A tryptophan on one of the target's helices is the most distinctive residue of this site. The target is a PTS EIIB type-3 domain-containing protein from Eubacteriales, possibly a single domain of it, and the binder is a helical miniprotein of 81 residues. All structures and outcomes here are computed predictions, untested by experiment.

Target sequence: MKIYLFCSGGFSTSLLANKMSEAYKDKGRSDVTVEAMDFGSLDSVIEEADVIVLAPQIAWAKEQVEEDYPGKKVYLLTIQEFGSMDGNMIVEKIEKGE

Starting binder: PPLRRRRFRRRLWELNRRVHRKRSAAQRPVERPFELIENIIIRIVAKAGNISPEIEEIVTEILLILQVIKLIIMFRIIQNQ

Predicted starting complex, target first:
């Protein structure tokens, strides 16, 4: 399972992606990869992506991503969720399907 | 929420993709200040704890406006190439 975390530009999303990867590993899910990408790179990875996670800076794009890529699971993080840098909480959100 | 907002977001989405396809090193100095401002806003709000839905909506609108301004500037750089 391939998860891509997108933000408007590149500072801290790699930290959150690493924390999500560690959370999956702690659950015994070494089959899950989480990669941080600049939002402009979405088209380059969309075909291999199973899950798209959007940071709040690009909340405006959620509907457009869903329209252009139907069938992809899209999660939008709230400001609190993204700012917390809590990989376990975000992984739980994804696994619940919310 | 109405049709006008959806059309606006669709146009912004298309602008974002055009900017990315023609992205150049000249755009990086434009992107960096916006990234810093966005991160500061998010850190402040996250540190504030529970915020009302009204405040969260206002902050989300501010983040949207910053994205619009950034993309317009980045697009103008493309037109000068």
């Amino acid at each position: 399972m391939k998860i891509y975390l997108f933000c408007s530009g590149g500072f801290s999303t790699s930290l959150l992606a690493n924390k999500m990867s560690e959370a999956y590993k702690d659950k015994g899910r070494s089959d899950v990869t989480v990669e941080a990408m600049d939002f402009g790179s979405l088209d380059s990875v969309i075909e291999e992506a199973d899950v798209i996670v959007l940071a709040p800076q690009i909340a405006w794009a959620k509907e457009q991503v869903e329209e252009d890529y139907p069938g992809k699971k899209v999660y939008l993080l709230t400001i609190q969720e993204f700012g917390s840098m809590d990989g376990n909480m975000i992984v739980e959100k994804i696994e619940k399907g919310e | 929420p109405p049709l006008r907002r959806r059309r606006f977001r669709r146009r912004l989405w298309e602008l974002n993709r055009r900017v990315h396809r023609k992205r150049s090193a000249a755009q990086r100095p434009v992107e960096r200040p916006f990234e810093l401002i966005e991160n500061i806003i998010i850190r402040i709000v996250a540190k504030a704890g529970n915020i009302s839905p009204e405040i969260e909506e206002i902050v989300t609108e501010i983040l949207l406006i910053l994205q619009v301004i950034k993309l317009i500037i980045m697009f103008r750089i493309i037109q000068n190439q």

The binder's first and third helices meet at that tryptophan, the target's W60. The first also faces the target's F39 and an acidic rim of D38, D43, E63, E67 and D68, while the second runs past the target's S8 loop, Q57 and I79. Each variant mutates the reference, the best binder so far, which is initially the starting design.

E35W replaces a second-helix glutamate that rests against the target's G9. Predicted binding holds steady, and the reference stays. The tryptophan spreads over the target's G9, G10 and F11 and hydrogen-bonds to the G9 backbone, but covering more of this loop brings no evident gain.

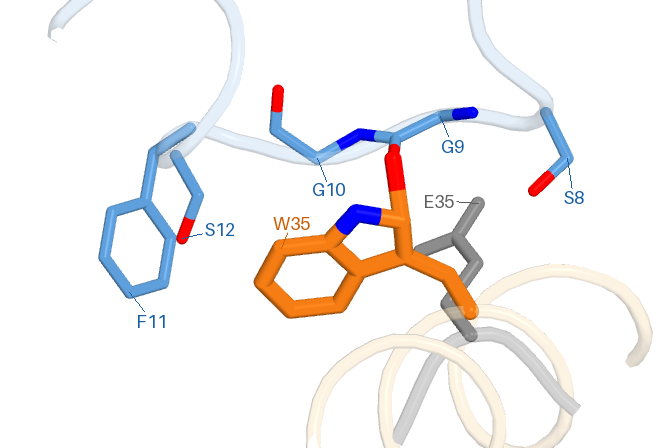
E35W beside the target's S8 to S12, with the old side chain gray, the new one orange and target residues blue. Here and below, any dashes link polar atoms that lie close in one sampled model; a bond that most other predictions lack is treated as absent in the text.

R32Y changes an arginine on the same helix that has no persistent contact with the target. Binding is predicted to stay about the same, and the mutation is not kept. The tyrosine finds no steady partner either, which probably explains the indifference.

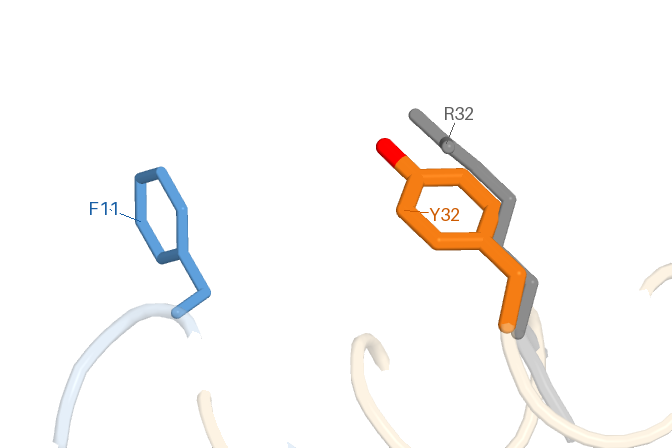
R32Y near the target's F11.

I42V and L64I come together: the binder's I42 lies against the target's Q57, I79 and F82, and its third-helix L64 against W60. The pair is predicted to fall below the reference and is dropped. I64 still meets the target's W60, while V42 picks up P56 but loses I79. A shorter side chain or a shifted branch could each loosen the packing, and their effects cannot be separated.

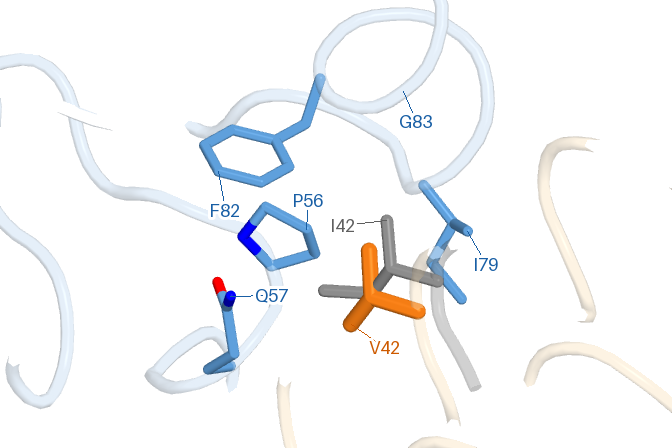
I42V among the target's P56, Q57, I79, F82 and G83.

R9K and N16S both alter the first helix. R9 contacts the target's W60 and Q64 and forms a salt bridge with E63, while N16 lies on F39 and W60. The binder bearing both is predicted to outperform the reference and replaces it. K9 keeps only W60, S16 just grazes its old partners, and the binder's N39 gains a hydrogen bond to the target's Q57. Smaller side chains may let the helix settle better, but neither mutation can be credited alone.

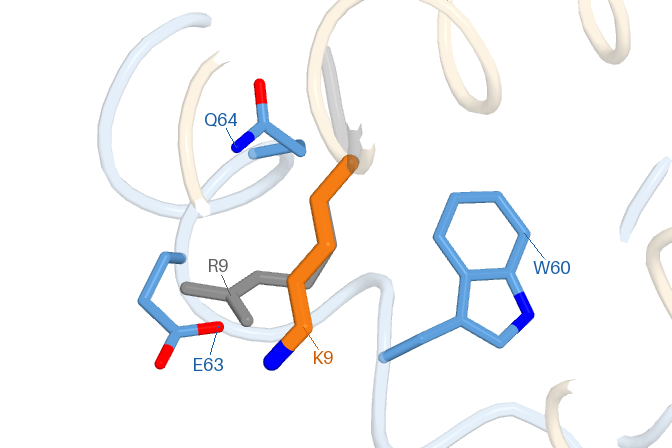
R9K beside the target's W60, E63 and Q64.

L12V shortens a first-helix leucine that sits against the target's W60. This variant is expected to bind more weakly and is discarded. Valine still touches the ring, but the binder's W13 loses the target's W60 and its L63 loses Q57. Leucine's extra reach seems to support the surrounding packing.

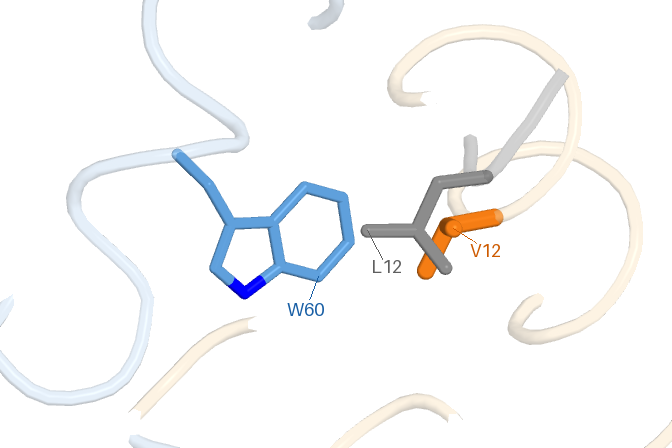
L12V against the target's W60.

I51V trims a binder loop residue that only brushes the target's Q80. Modelled binding is essentially unchanged, so the reference stands. Valine makes the same glancing contact, suggesting that the missing methyl group contributes little.

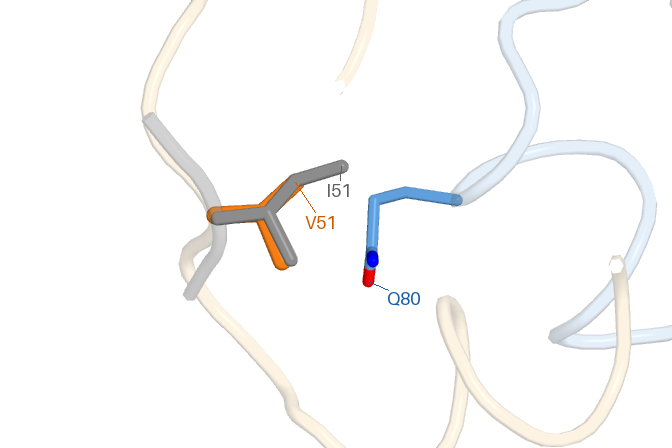
I51V near the target's Q80.

R23N removes a loop arginine that pairs with the target's D38. Binding is predicted to hold, and the mutation is left behind. Asparagine has no lasting contact, and the binder's R6 also loses its salt bridge to the target's E67. Such charge pairs may be worth little where water competes for them.

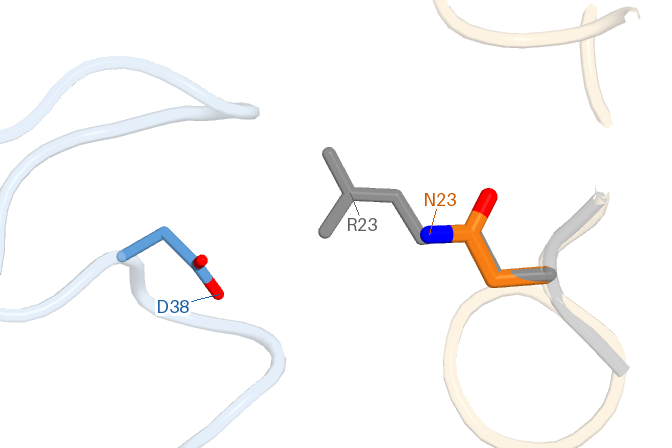
R23N near the target's D38.

E38G is combined with I51V. The binder's second-helix E38 hydrogen-bonds to the target's S8 and lies against Q57, while I51 skims Q80. The prediction places this variant level with the reference, which is retained. Glycine gives up E38's contacts, V51 settles on the target's Q80, and the binder's E56 meets T78 and I79. These gains may offset the losses, but E38 appears dispensable here.

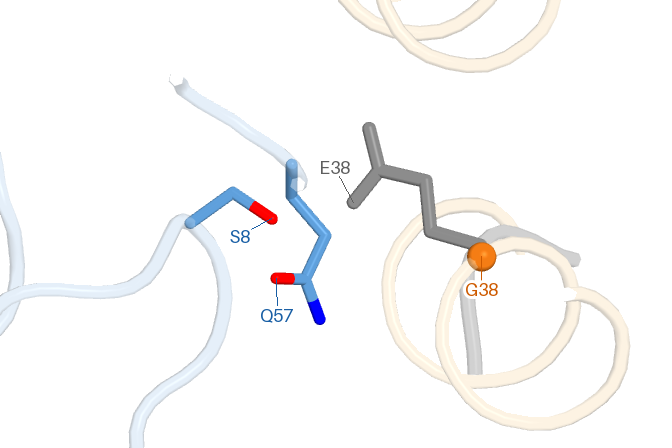
E38G beside the target's S8 and Q57.

L64M changes a third-helix leucine in contact with the target's W60. The variant is predicted to perform like the reference and is not adopted. Methionine keeps the contact, although the binder's Q67 loses its own with the ring. A flexible hydrophobic chain apparently serves as well as leucine.

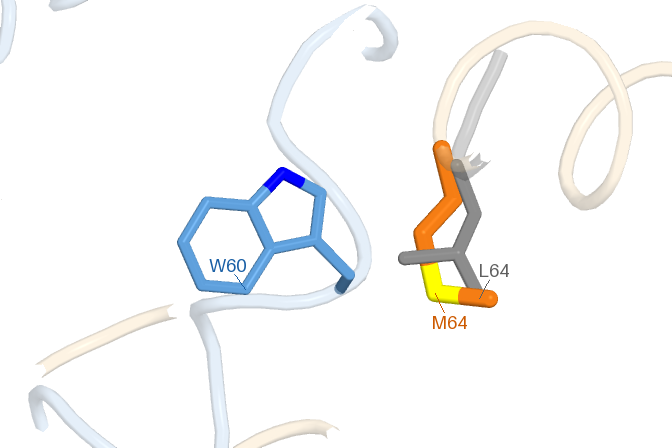
L64M against the target's W60.

L12D and L71W approach the target's W60 from different helices: L12 presses on it, while L71 hardly reaches it. Predicted binding is far weaker, and both are rejected. The model cannot place this binder with confidence, so no new contacts can be described. A carboxylate at a hydrophobic contact is a plausible cause, given the sensitivity to L12V, but the added tryptophan could also interfere.

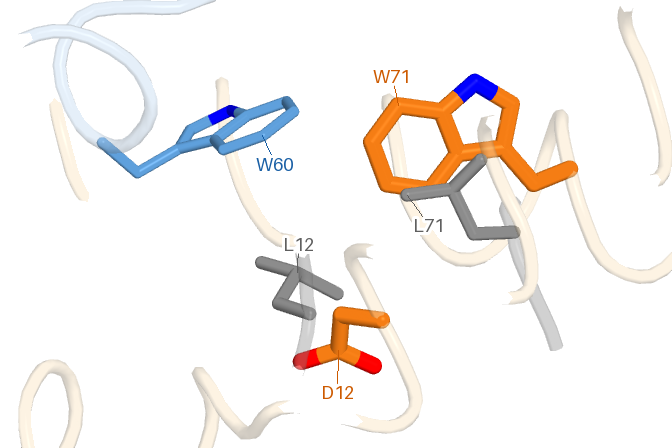
L71W and L12D around the target's W60.

E56W and Q67T both lie on the third helix, where E56 lightly touches the target's T78 and I79 and Q67 rests on W60. Modelled binding deteriorates sharply, leaving the reference in place. The new tryptophan meets the target's P56 and I79, the threonine retains W60, and the binder's V45 loses a backbone hydrogen bond to Q80. Crowding by the tryptophan or threonine's poorer fit in a helix could be responsible.

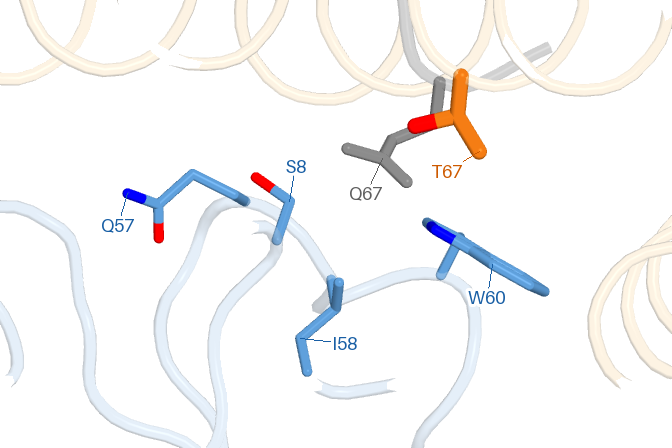
Q67T with the target's S8, Q57, I58 and W60.

L63F replaces a third-helix leucine lying against the target's Q57. Binding is predicted to improve, and this variant becomes the reference, carrying R9K and N16S with it. The phenylalanine covers the target's P56 as well as Q57, and the binder's S16 now rests on F39. Aromatic rings stack well against proline, which may explain a gain that belongs to this mutation alone.

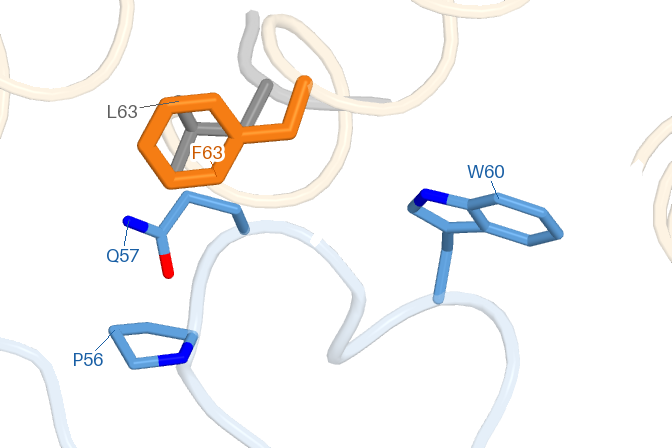
L63F beside the target's P56, Q57 and W60.

W13Y comes with I72A. The first-helix W13 nestles among the target's F39, L42, W60, A61, Q64 and V65 and hydrogen-bonds to D68, whereas the third-helix I72 has no stable target contact. The pair is predicted to rank below the reference and is set aside. Tyrosine keeps the hydrogen bond but loses the target's A61 and V65, so it probably fills the pocket less well. A72 remains out of contact, though it could affect the binder's fold.

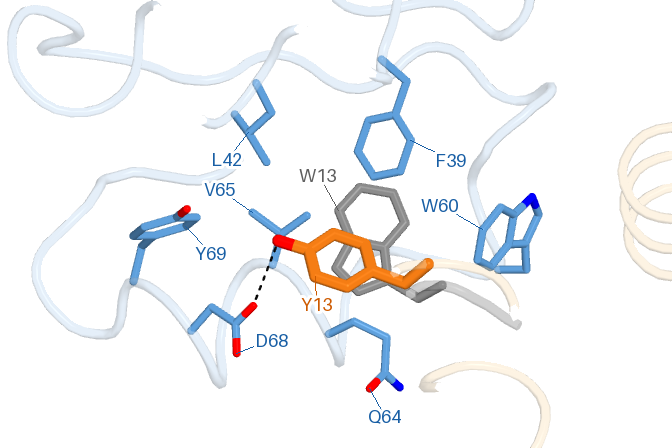
W13Y among the target's F39, L42, W60, Q64, V65, D68 and Y69.

E35K is paired with F63Y. In the present reference, E35 touches the target's G9 and F11 and hydrogen-bonds to the G10 backbone, while F63 covers P56 and Q57. The variant is predicted to underperform and is not kept. K35 trades that hydrogen bond for a salt bridge with the target's D38, and Y63 retains both partners. Either the reversed charge beside the loop or a poorly accommodated hydroxyl might carry the cost.

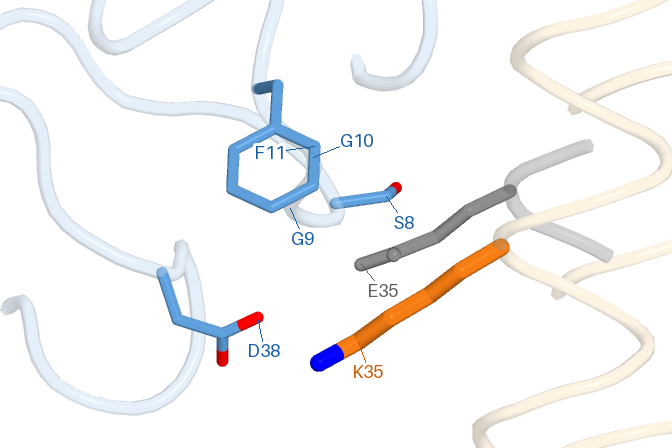
E35K with the target's S8 to F11 and D38.

E56K and F63A again alter the third helix. E56 now lies against the target's T78 and I79 and hydrogen-bonds to the I79 backbone, and F63 sits over P56 and Q57. This binder is expected to bind much more weakly and is discarded. The lysine makes no steady contact, and the alanine only skims the target's Q57 and W60. Losing the ring fits the earlier gain from L63F, although the charge reversal may contribute.

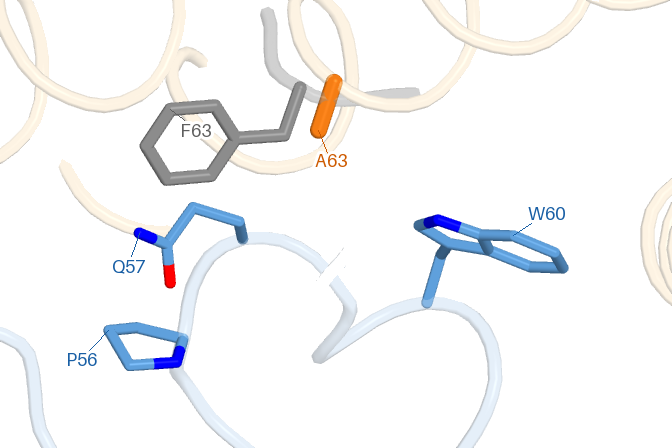
F63A beside the target's P56, Q57 and W60.

S16Y and E56Y replace a serine resting on the target's F39 and the glutamate at T78 and I79. Predicted binding declines, and the reference is unchanged. Y16 reaches the target's F39, G40 and W60 and hydrogen-bonds to the G40 backbone, while Y56 preserves the glutamate's contacts. The binder's R6, R10 and R17 each give up an interaction, so added bulk may displace the first helix.

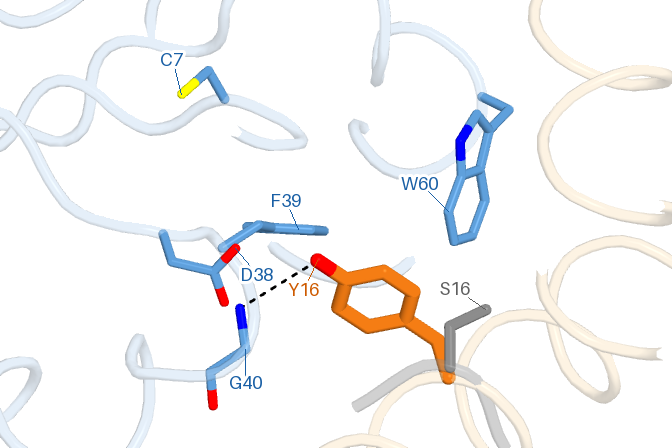
S16Y among the target's C7, D38, F39, G40 and W60.

R21S and E38D shorten a first-helix arginine that grazes the target's G40 and the glutamate that engages S8 and Q57. Binding is predicted to worsen greatly, and neither is kept. S21 loses contact, D38 of the binder keeps both partners, and its W13 no longer touches the target's W60. The mutated residues' contacts do not explain so large a loss, especially as glycine was tolerated at position 38.

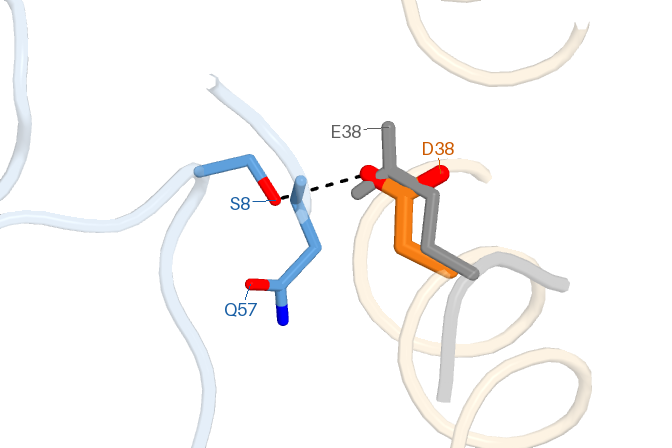
E38D beside the target's S8 and Q57.

R32L and E56S change an arginine now just touching the target's F11 and the glutamate at T78 and I79. The prediction puts this variant level with the reference, which stays. Neither new residue has a steady target contact. E56's interactions therefore seem dispensable, and the earlier losses involving this position more likely reflect bulk, positive charge or the accompanying mutations.

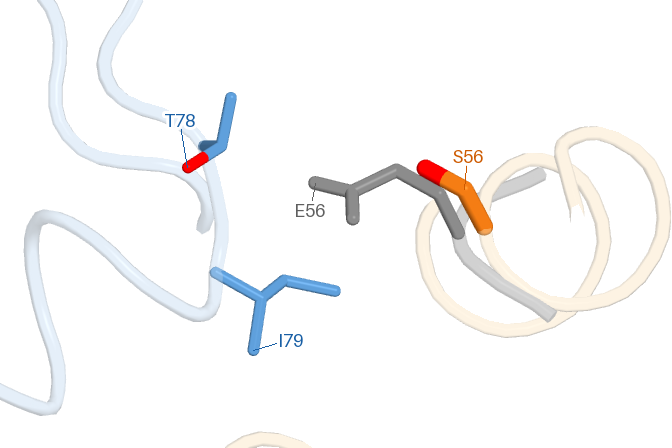
E56S near the target's T78 and I79.

The best design overall carries R9K, N16S and L63F. It is predicted to bind better than the starting design, with a confidently modelled interface.

Final binder: PPLRRRRFKRRLWELSRRVHRKRSAAQRPVERPFELIENIIIRIVAKAGNISPEIEEIVTEIFLILQVIKLIIMFRIIQNQ

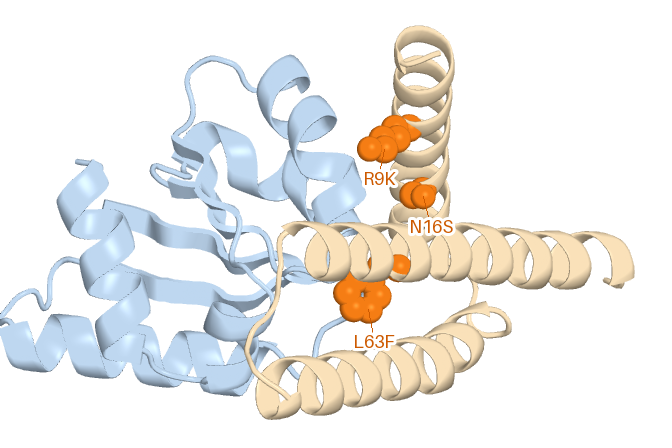
The final complex, with the target pale blue, the binder pale orange and side chains that differ from the start as orange spheres.

The predictions favor close hydrophobic packing around the target's W60 and its neighbors. The clearest preferences are leucine at binder position 12, against W60, and phenylalanine at 63, over P56 and Q57. Leucine or methionine suits position 64. On evidence from paired mutations, the predictions also favor tryptophan at 13, between the target's F39 and V65, isoleucine at 42, glutamine at 67, and lysine at 9 together with serine at 16. The binder's R6, R10 and R17 meet the acidic rim, though they were never mutated, while positions 23, 32 and 51 tolerate the changes tried.

The predictions disfavor shortening L12 and, less certainly, placing a charge there, shrinking W13 or F63, adding a large ring at 16 or 56, or combining R21S with E38D. Extra contacts alone do not assure better predicted binding: this target appears to reward side chains that fit its central surface without disturbing their neighbors.